Interviewer: The starting design is a 63-residue minibinder against coatomer subunit zeta from Yarrowia.

Target sequence: MTSEYSVEAVLLLDKDGKRLFTKYYSPPHGDVQSHEQLQTLTTLKDQQTFEKGLAQKTHRQNGDVIIFDNKVVVYKTVVDVTLYVVGSFEENEVMLYQLVAGIKDALEILLKHSFDKRSVLEHFDLVALAIDEAVDSGVILEIDPVVIASRVTPAPAKESIAYGGVEINEQTISNVYQKWSQRAGKFFS

Starting binder sequence: MKDEDEEIIMEMVKQLERVIKKYEKTEDPKEKRRLKRVIISLIEFLIYNLQEAEEEEEEEEEQ

This is the structural model for those sequences.
């Protein structure tokens, strides 16, 4: 697993280039002298220009990798959404491809195979959590979609076993934990 | 601002409120950090949509 900065951005755009989710990652310690292209994507205006150009270049194309604006971009389109992983021109696109495939499959799991624009917007928190499990500060952490999805949806089965087989989802676990914490706080007040 | 943009912004505001409430109630430092990053992403998304709507209005006025 790589421990180096390799991902400059992760984007979810609709077919018109409108933002559904974005993360732009700065290089470690702000070493901007080595990454002049990142300086051109530090303002919202530059990012919007990049995103619209990217959407135009990838619209209705049968490819999954392009060189655009001196960057390697790997992408996958699902229904009306395109997921992009952006690296510098020098990056190995095989690692970026594994990442984009892993994130796509994780989102299909989390969104219960309704991976489209509406689901992304309605479950923005799940999308954000999944991408943060896969990439941190531009460093690839995880590409296995099942692992990514499992880390986003808490399922500590040991706690659910203690409660006698009641089916427990993420919200149920949070509610039980909150009630327990409040009771403990009252006991020590 | 278009009706579609307003609906998206209102949906994101509702999600932001929900996540902030969860963040305030969560005591696990790891989960608080995860929720803080989600809150930041939601805020960035809201700022983006407001700025994009403003730019679209300026472009329409120039036509």
């Amino acid at each position: 697993m790589t421990s180096e900065y390799s991902v400059e951005a992760v984007l979810l755009l609709d077919k018109d280039g409108k933002r559904l989710f974005t993360k732009y990652y700065s290089p470690p310690h702000g070493d901007v002298q080595s990454h002049e292209q990142l300086q051109t994507l530090t303002t919202l205006k530059d990012q919007q220009t990049f995103e619209k150009g990217l959407a135009q270049k990838t619209h209705r194309q049968n490819g999954d990798v392009i060189i655009f604006d001196n960057k390697v971009v790997v992408y996958k389109t699902v229904v009306d959404v395109t997921l992009y992983v952006v690296g510098s021109f020098e990056e190995n696109e095989v690692m970026l491809y594994q990442l984009v495939a892993g994130i796509k499959d994780a989102l299909e799991i989390l969104l219960k195979h309704s991976f489209d624009k509406r689901s992304v917007l309605e479950h923005f928190d799940l999308v954000a959590l999944a991408i943060d499990e896969a990439v941190d500060s531009g460093v690839i952490l995880e590409i296995d979609p099942v692992v990514i999805a499992s880390r986003v949806t808490p399922a500590p089965a040991k706690e659910s076993i203690a409660y006698g087989g009641v089916e427990i989802n993420e919200q149920t676990i949070s509610n039980v934990y909150q009630k327990w914490s409040q009771r403990a706080g009252k006991f020590f007040s | 601002m278009k009706d579609e943009d307003e609906e998206i912004i209102m949906e994101m505001v509702k999600q932001l409120e929900r996540v902030i409430k969860k963040y305030e109630k969560t005591e696990d430092p790891k989960e608080k950090r995860r929720l803080k990053r989600v809150i930041i992403s939601l805020i960035e998304f809201l700022i983006y949509n407001l700025q994009e709507a403003e730019e679209e209005e300026e472009e329409e006025e120039e036509q």

How does it sit?

Designer: All structures and effects on binding here are computed, so they are plausible estimates rather than measurements. Two binder helices lie against the target. The binder's I8, M12, S41, L42 and F45 cover a hydrophobic patch formed by target L20, L121 and F124, while its Q15 hydrogen-bonds to the backbone of target L121, E122, F124 and D125. Binder V38 rests on target D125 and L129. Salt bridges join binder D5 to target K18, binder R34 to target E133, and binder R37 to target D132 and D136.

Interviewer: What does L42I do to the binder?

Designer: It is predicted to be tolerated. In the second helix, isoleucine lies against target F124 as leucine does, although the pose shifts and binder S41 loses touch with that ring. Either hydrophobic shape seems to serve. The parent, meaning the best design so far, stays the same.

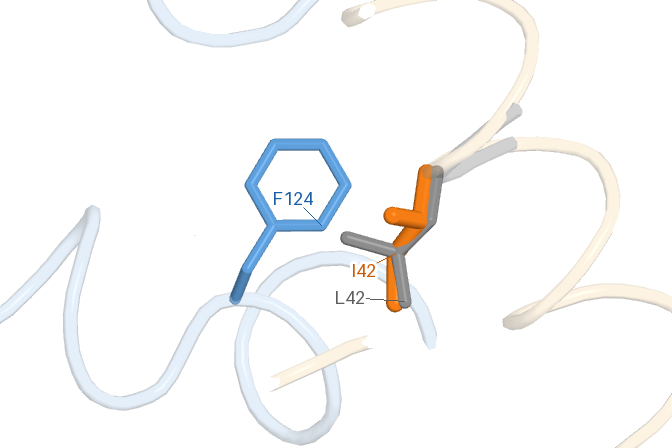
L42I beside target F124, with the old binder laid onto the new pose, the old side chain in gray, the new one in orange and target residues in blue. Only one of the repeated predictions is pictured each time, with dashes for its possible hydrogen bonds; the discussion ignores those that don't recur across predictions.

Interviewer: And E11D, in the first helix?

Designer: The modelled interaction is about unchanged. Glutamate only grazes target L121 and E122, and the shorter aspartate has no lasting contact in a shifted pose. There is probably little to lose here. The substitution is not kept.

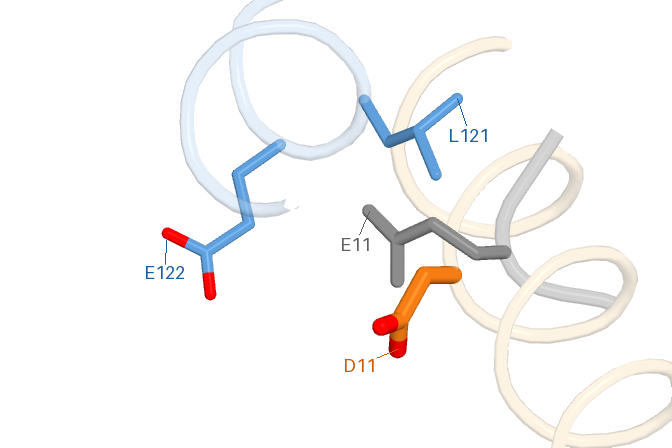
E11D with target L121 and E122.

Interviewer: What about L42P?

Designer: That is predicted to be severely damaging. Leucine's contact with target F124 gives way to a complex with no reliable pose. Proline lacks a backbone amide hydrogen and tends to break helices. Since isoleucine is accepted here, a distorted second helix is the likely cause.

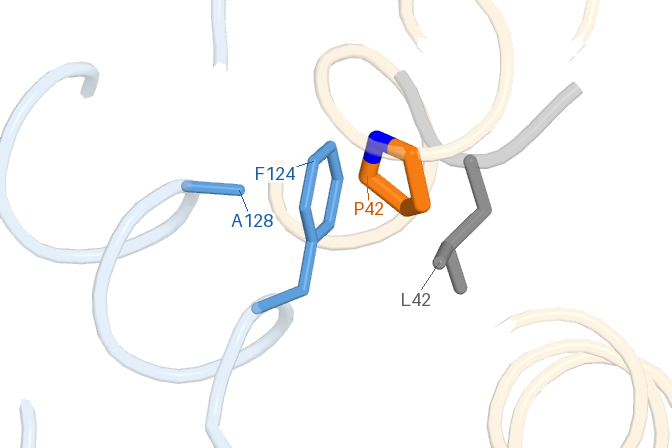
L42P laid onto the parent's pose, with target F124 and A128.

Interviewer: How does R34H fare?

Designer: The modelled interaction gets weaker. Arginine, in the second helix, lies on target L129, forms a salt bridge with E133 and hydrogen-bonds to the backbone of R151. Histidine manages only a hydrogen bond to E133. As the pose moves, binder Q15 meets target H123 and binder V38 meets target A128, but binder S41 leaves target F124. The stiff, mostly neutral ring may fit this spot poorly. The parent keeps arginine.

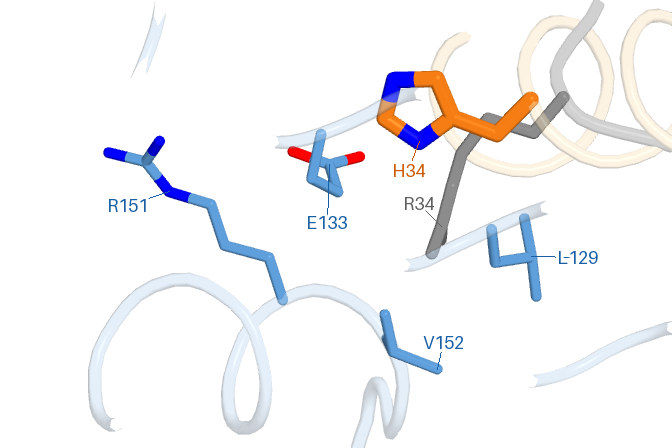
R34H with target L129, E133, R151 and V152.

Interviewer: What happens with K25G and N49G together?

Designer: The pair is predicted to be tolerated. Binder position 25, in the first helix, has no regular contact as either residue. N49, in the second, brushes target K18, and glycine gives that up. Glycine can loosen helices, but no net cost shows here. Neither is carried forward.

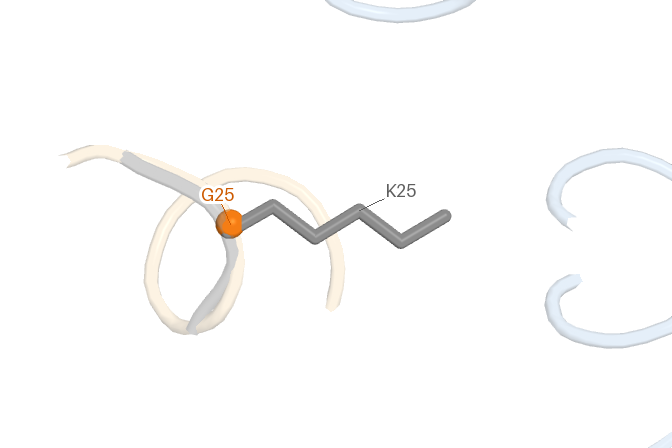
K25G, with the old binder laid onto the new pose and no target residue close enough to draw.

Interviewer: And V19Y with Q51E?

Designer: This variant is predicted to be damaging. In the first helix, tyrosine keeps valine's contact with target D125 and adds a hydrogen bond to it. In the second, E51 settles against target L44, which glutamine only skims. The pose shifts, bringing binder V13 onto target W180. Binder R34 gains a hydrogen bond to the backbone of target V152 but loses its salt bridge to E133. New contacts need not mean a better fit, and the parent stands.

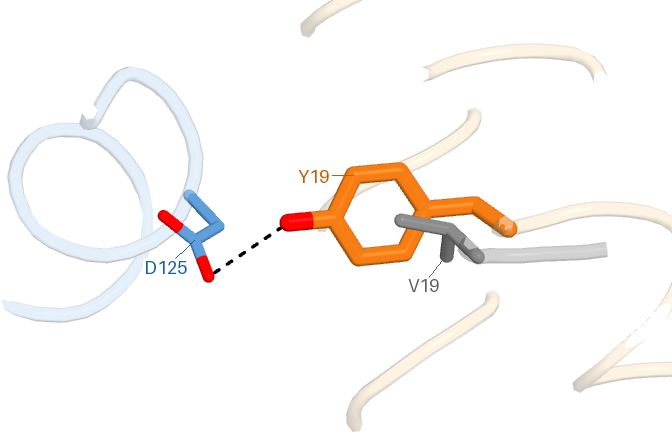
V19Y with target D125, the old binder laid onto the new pose.

Interviewer: What do E27A and R34A do together?

Designer: They leave predicted binding about level and are not kept. Binder position 27, in the connecting loop, stays clear of the target. A34 loses arginine's polar contacts and hardly reaches target L129. In the shifted pose, binder R18 pairs with target D125, and binder Q15 touches target E122, whose charge also comes near the similarly charged binder E11. The bridge to target E133 thus looks dispensable in this setting, so its loss alone is unlikely to explain the histidine result.

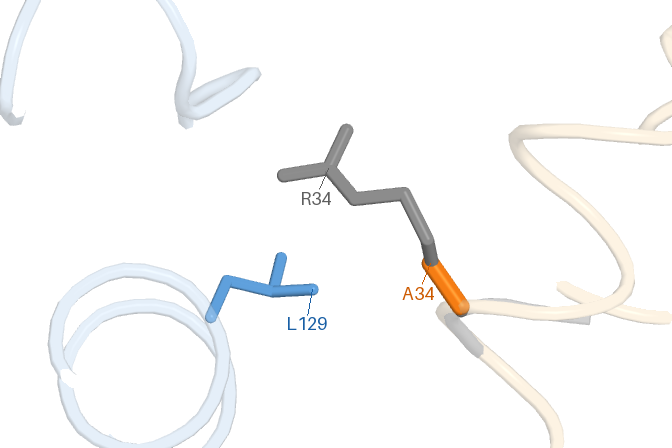
R34A with target L129, the old binder laid onto the new pose.

Interviewer: How about V38H with F45W?

Designer: The modelled interaction gets much weaker. Both positions are in the second helix, where V38 rests on target D125 and L129, and F45 on target L20, L121 and F124. The variant has no dependable pose. Larger side chains may crowd these sites, though I cannot assign the effect to either one.

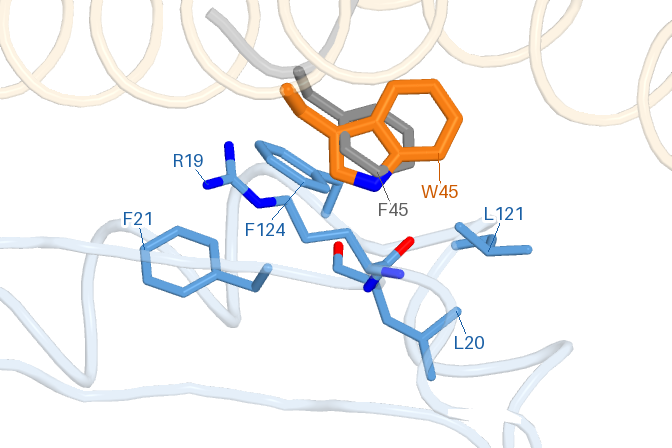
F45W laid onto the parent's pose, with target R19, L20, F21, L121 and F124.

Interviewer: What does Q51E do alone?

Designer: It is predicted to be tolerated, and the parent stays. Both side chains just graze target L44, while a shift in pose pairs binder R18 with target D125. This points to V19Y, alone or in combination, as the trouble in the earlier pair, perhaps because of tyrosine's bulk.

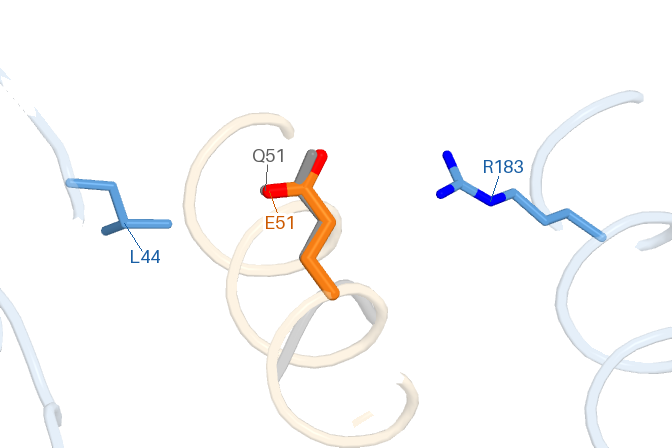
Q51E with target L44 and R183, the old binder laid onto the new pose.

Interviewer: And I8T?

Designer: Predicted binding hardly changes. Threonine, early in the first helix, retains isoleucine's contact with target L121, plausibly because it is also branched and has a methyl group. The pose adjusts, so that binder R18 and K22 form salt bridges with target D125 and binder Q15 touches target E122. With no net gain, isoleucine remains.

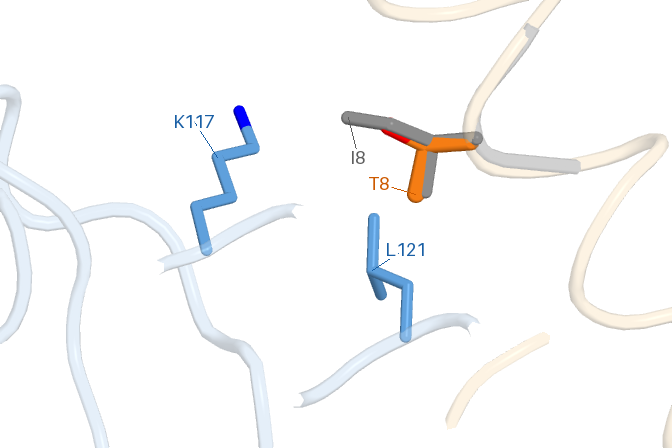
I8T with target K117 and L121, the old binder laid onto the new pose.

Interviewer: What about K25S?

Designer: This substitution is predicted to be neutral and is set aside. Neither side chain engages the target, as with glycine here. The pose shifts, with binder E52 gaining a hydrogen bond to target Q48 and binder R37 losing its salt bridge to target D132.

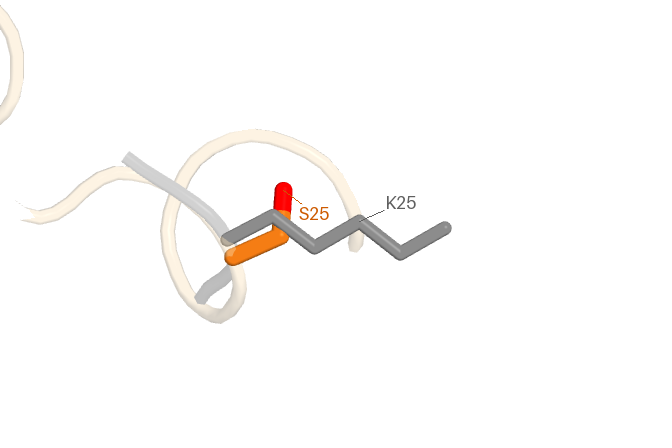
K25S, with the old binder laid onto the new pose and no target residue close enough to draw.

Interviewer: How does T26H, in the loop, turn out?

Designer: The modelled interaction holds steady, so threonine stays. Neither residue makes a persistent target contact, which may explain the indifference. Elsewhere, binder Q15 touches target E122, and like charges approach each other: binder E4 nears target D14, and binder E11 nears target E122.

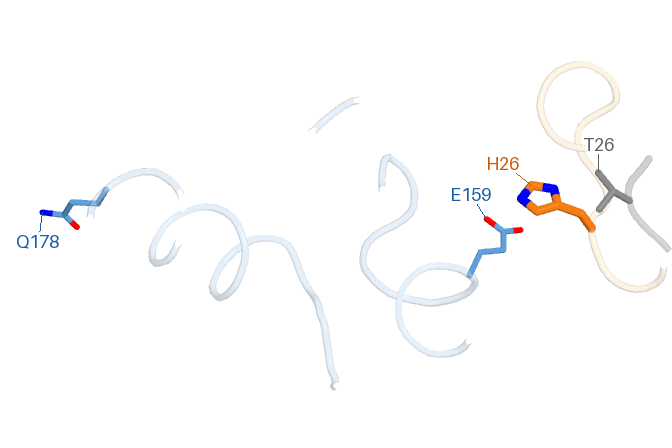
T26H with target E159 and Q178.

Interviewer: And D5N combined with V38F?

Designer: That combination is predicted to be damaging. Asparagine removes the charge that pairs the binder's first helix with target K18, and phenylalanine puts a large ring where valine fits against target D125 and L129. No trustworthy pose emerges. Both variants that enlarge position 38 fare poorly, which suggests limited room, but each carries a second substitution.

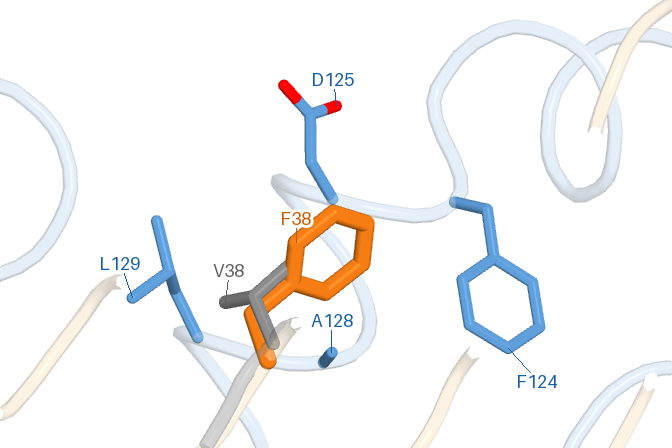
V38F laid onto the parent's pose, with target F124, D125, A128 and L129.

Interviewer: What happens with R34K and L50I?

Designer: The pair is predicted to be advantageous, and it becomes the parent. Lysine preserves the contact with target L129 and the salt bridge to E133, dropping the hydrogen bond to the R151 backbone. Binder position 50, in the second helix, has no stable contact before or after. Binder R18 gains a salt bridge to target D125 and binder Q15 touches target E122, while binder E4 nears the like charge of target D14. Those changes also appear in neutral variants, so the contacts do not clearly explain the gain, and neither substitution can take sole credit.

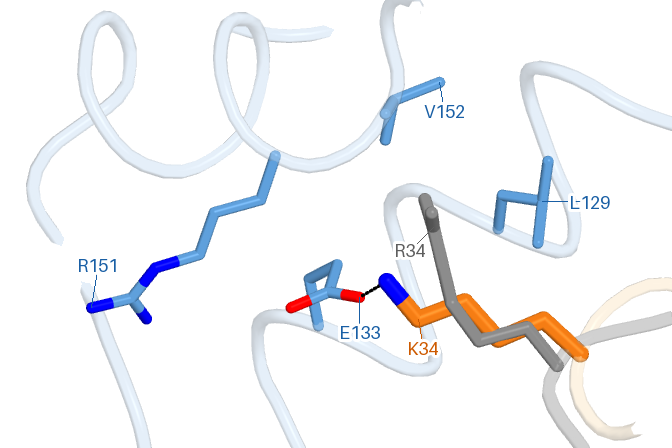
R34K with target L129, E133, R151 and V152.

Interviewer: What does N49L do to that parent?

Designer: The modelled interaction gets much stronger, making this the new parent. Yet neither asparagine nor leucine holds a target contact here. The pose shifts, and binder Q15 leaves its packing against target E122, lies against F124 and hydrogen-bonds to the backbone of L121 and F124. Binder E4 moves away from target D14, and the bridge between binder D5 and target K18 disappears. Leucine favors helices more than asparagine does and may help the binder settle. That is only an inference, and since glycine shows no cost in its earlier pairing, helix preference is probably not the whole story.

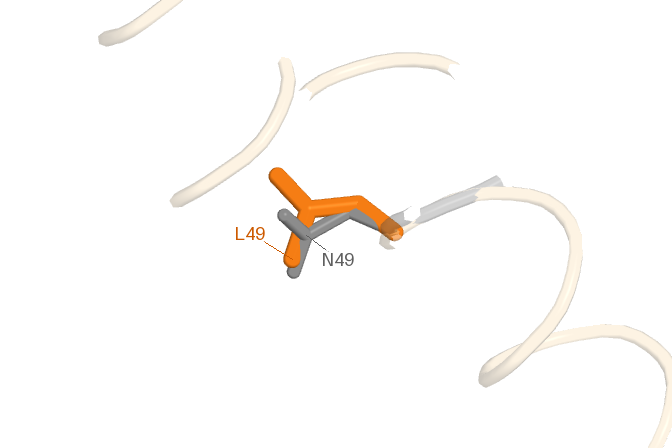
N49L, with the old binder laid onto the new pose and no target residue close enough to draw.

Interviewer: And M10Y with I50V?

Designer: They are predicted to be tolerated, and are not kept. In the first helix, tyrosine loses methionine's faint contact with target I173. I50 lies against target W180 in this parent, and the smaller valine only skims it. Binder R37 also comes near the like charge of target K23. Full contact at position 50 seems not to be essential.

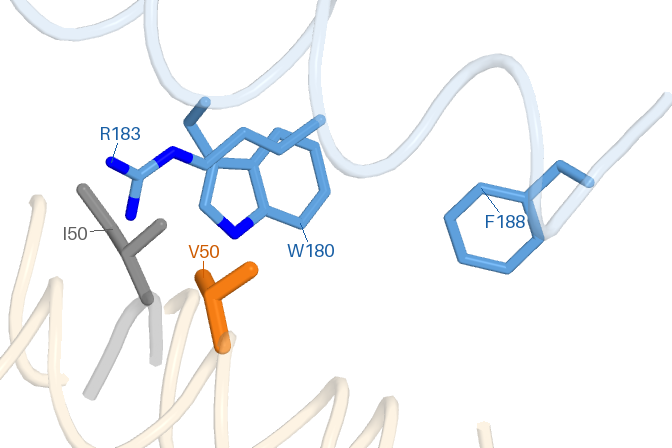
I50V with target W180, R183 and F188.

Interviewer: Which design is best overall?

Designer: The one carrying R34K, N49L and L50I. It has a confidently modelled interface and is predicted to bind far better than the start.

Final binder sequence: MKDEDEEIIMEMVKQLERVIKKYEKTEDPKEKRKLKRVIISLIEFLIYLIQEAEEEEEEEEEQ

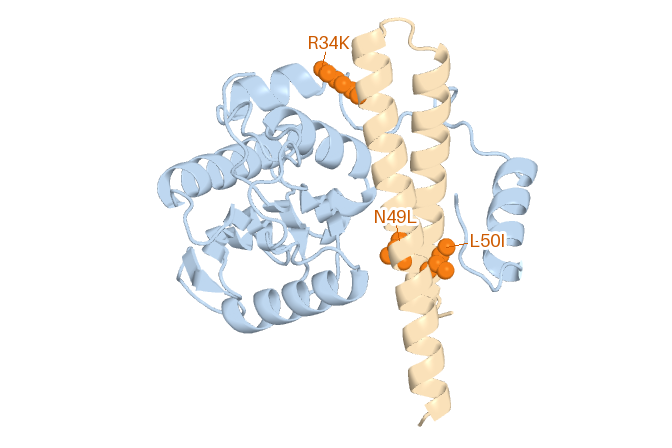
The whole final complex, with the target in pale blue, the binder in pale orange and the side chains that differ from the start as orange spheres.

Interviewer: What does this target want from a binder?

Designer: The predictions favor hydrophobic cover for target L121 and F124, supplied by binder I8, M12, L42 and F45, with S41 alongside and Q15 hydrogen-bonding to the neighboring target backbone. Threonine is accepted at binder position 8 and isoleucine at 42. Compact V38 fits against target D125, A128 and L129. A second hydrophobic group, binder V13, L46 and I50, meets target W180, and leucine is strongly favored at binder position 49 despite making no direct contact.

Around these, complementary charges pair binder R18 and K34 with target D125 and E133, and binder E54 and E56 with target K186 and K18, though no single bridge is shown to be essential. Binder Y48 and E52 hydrogen-bond to the target's R19 backbone and Q48, respectively.

The predictions argue against proline at binder position 42 and histidine at 34. Less certainly, because those substitutions come in pairs, they disfavor larger side chains at 19, 38 and 45.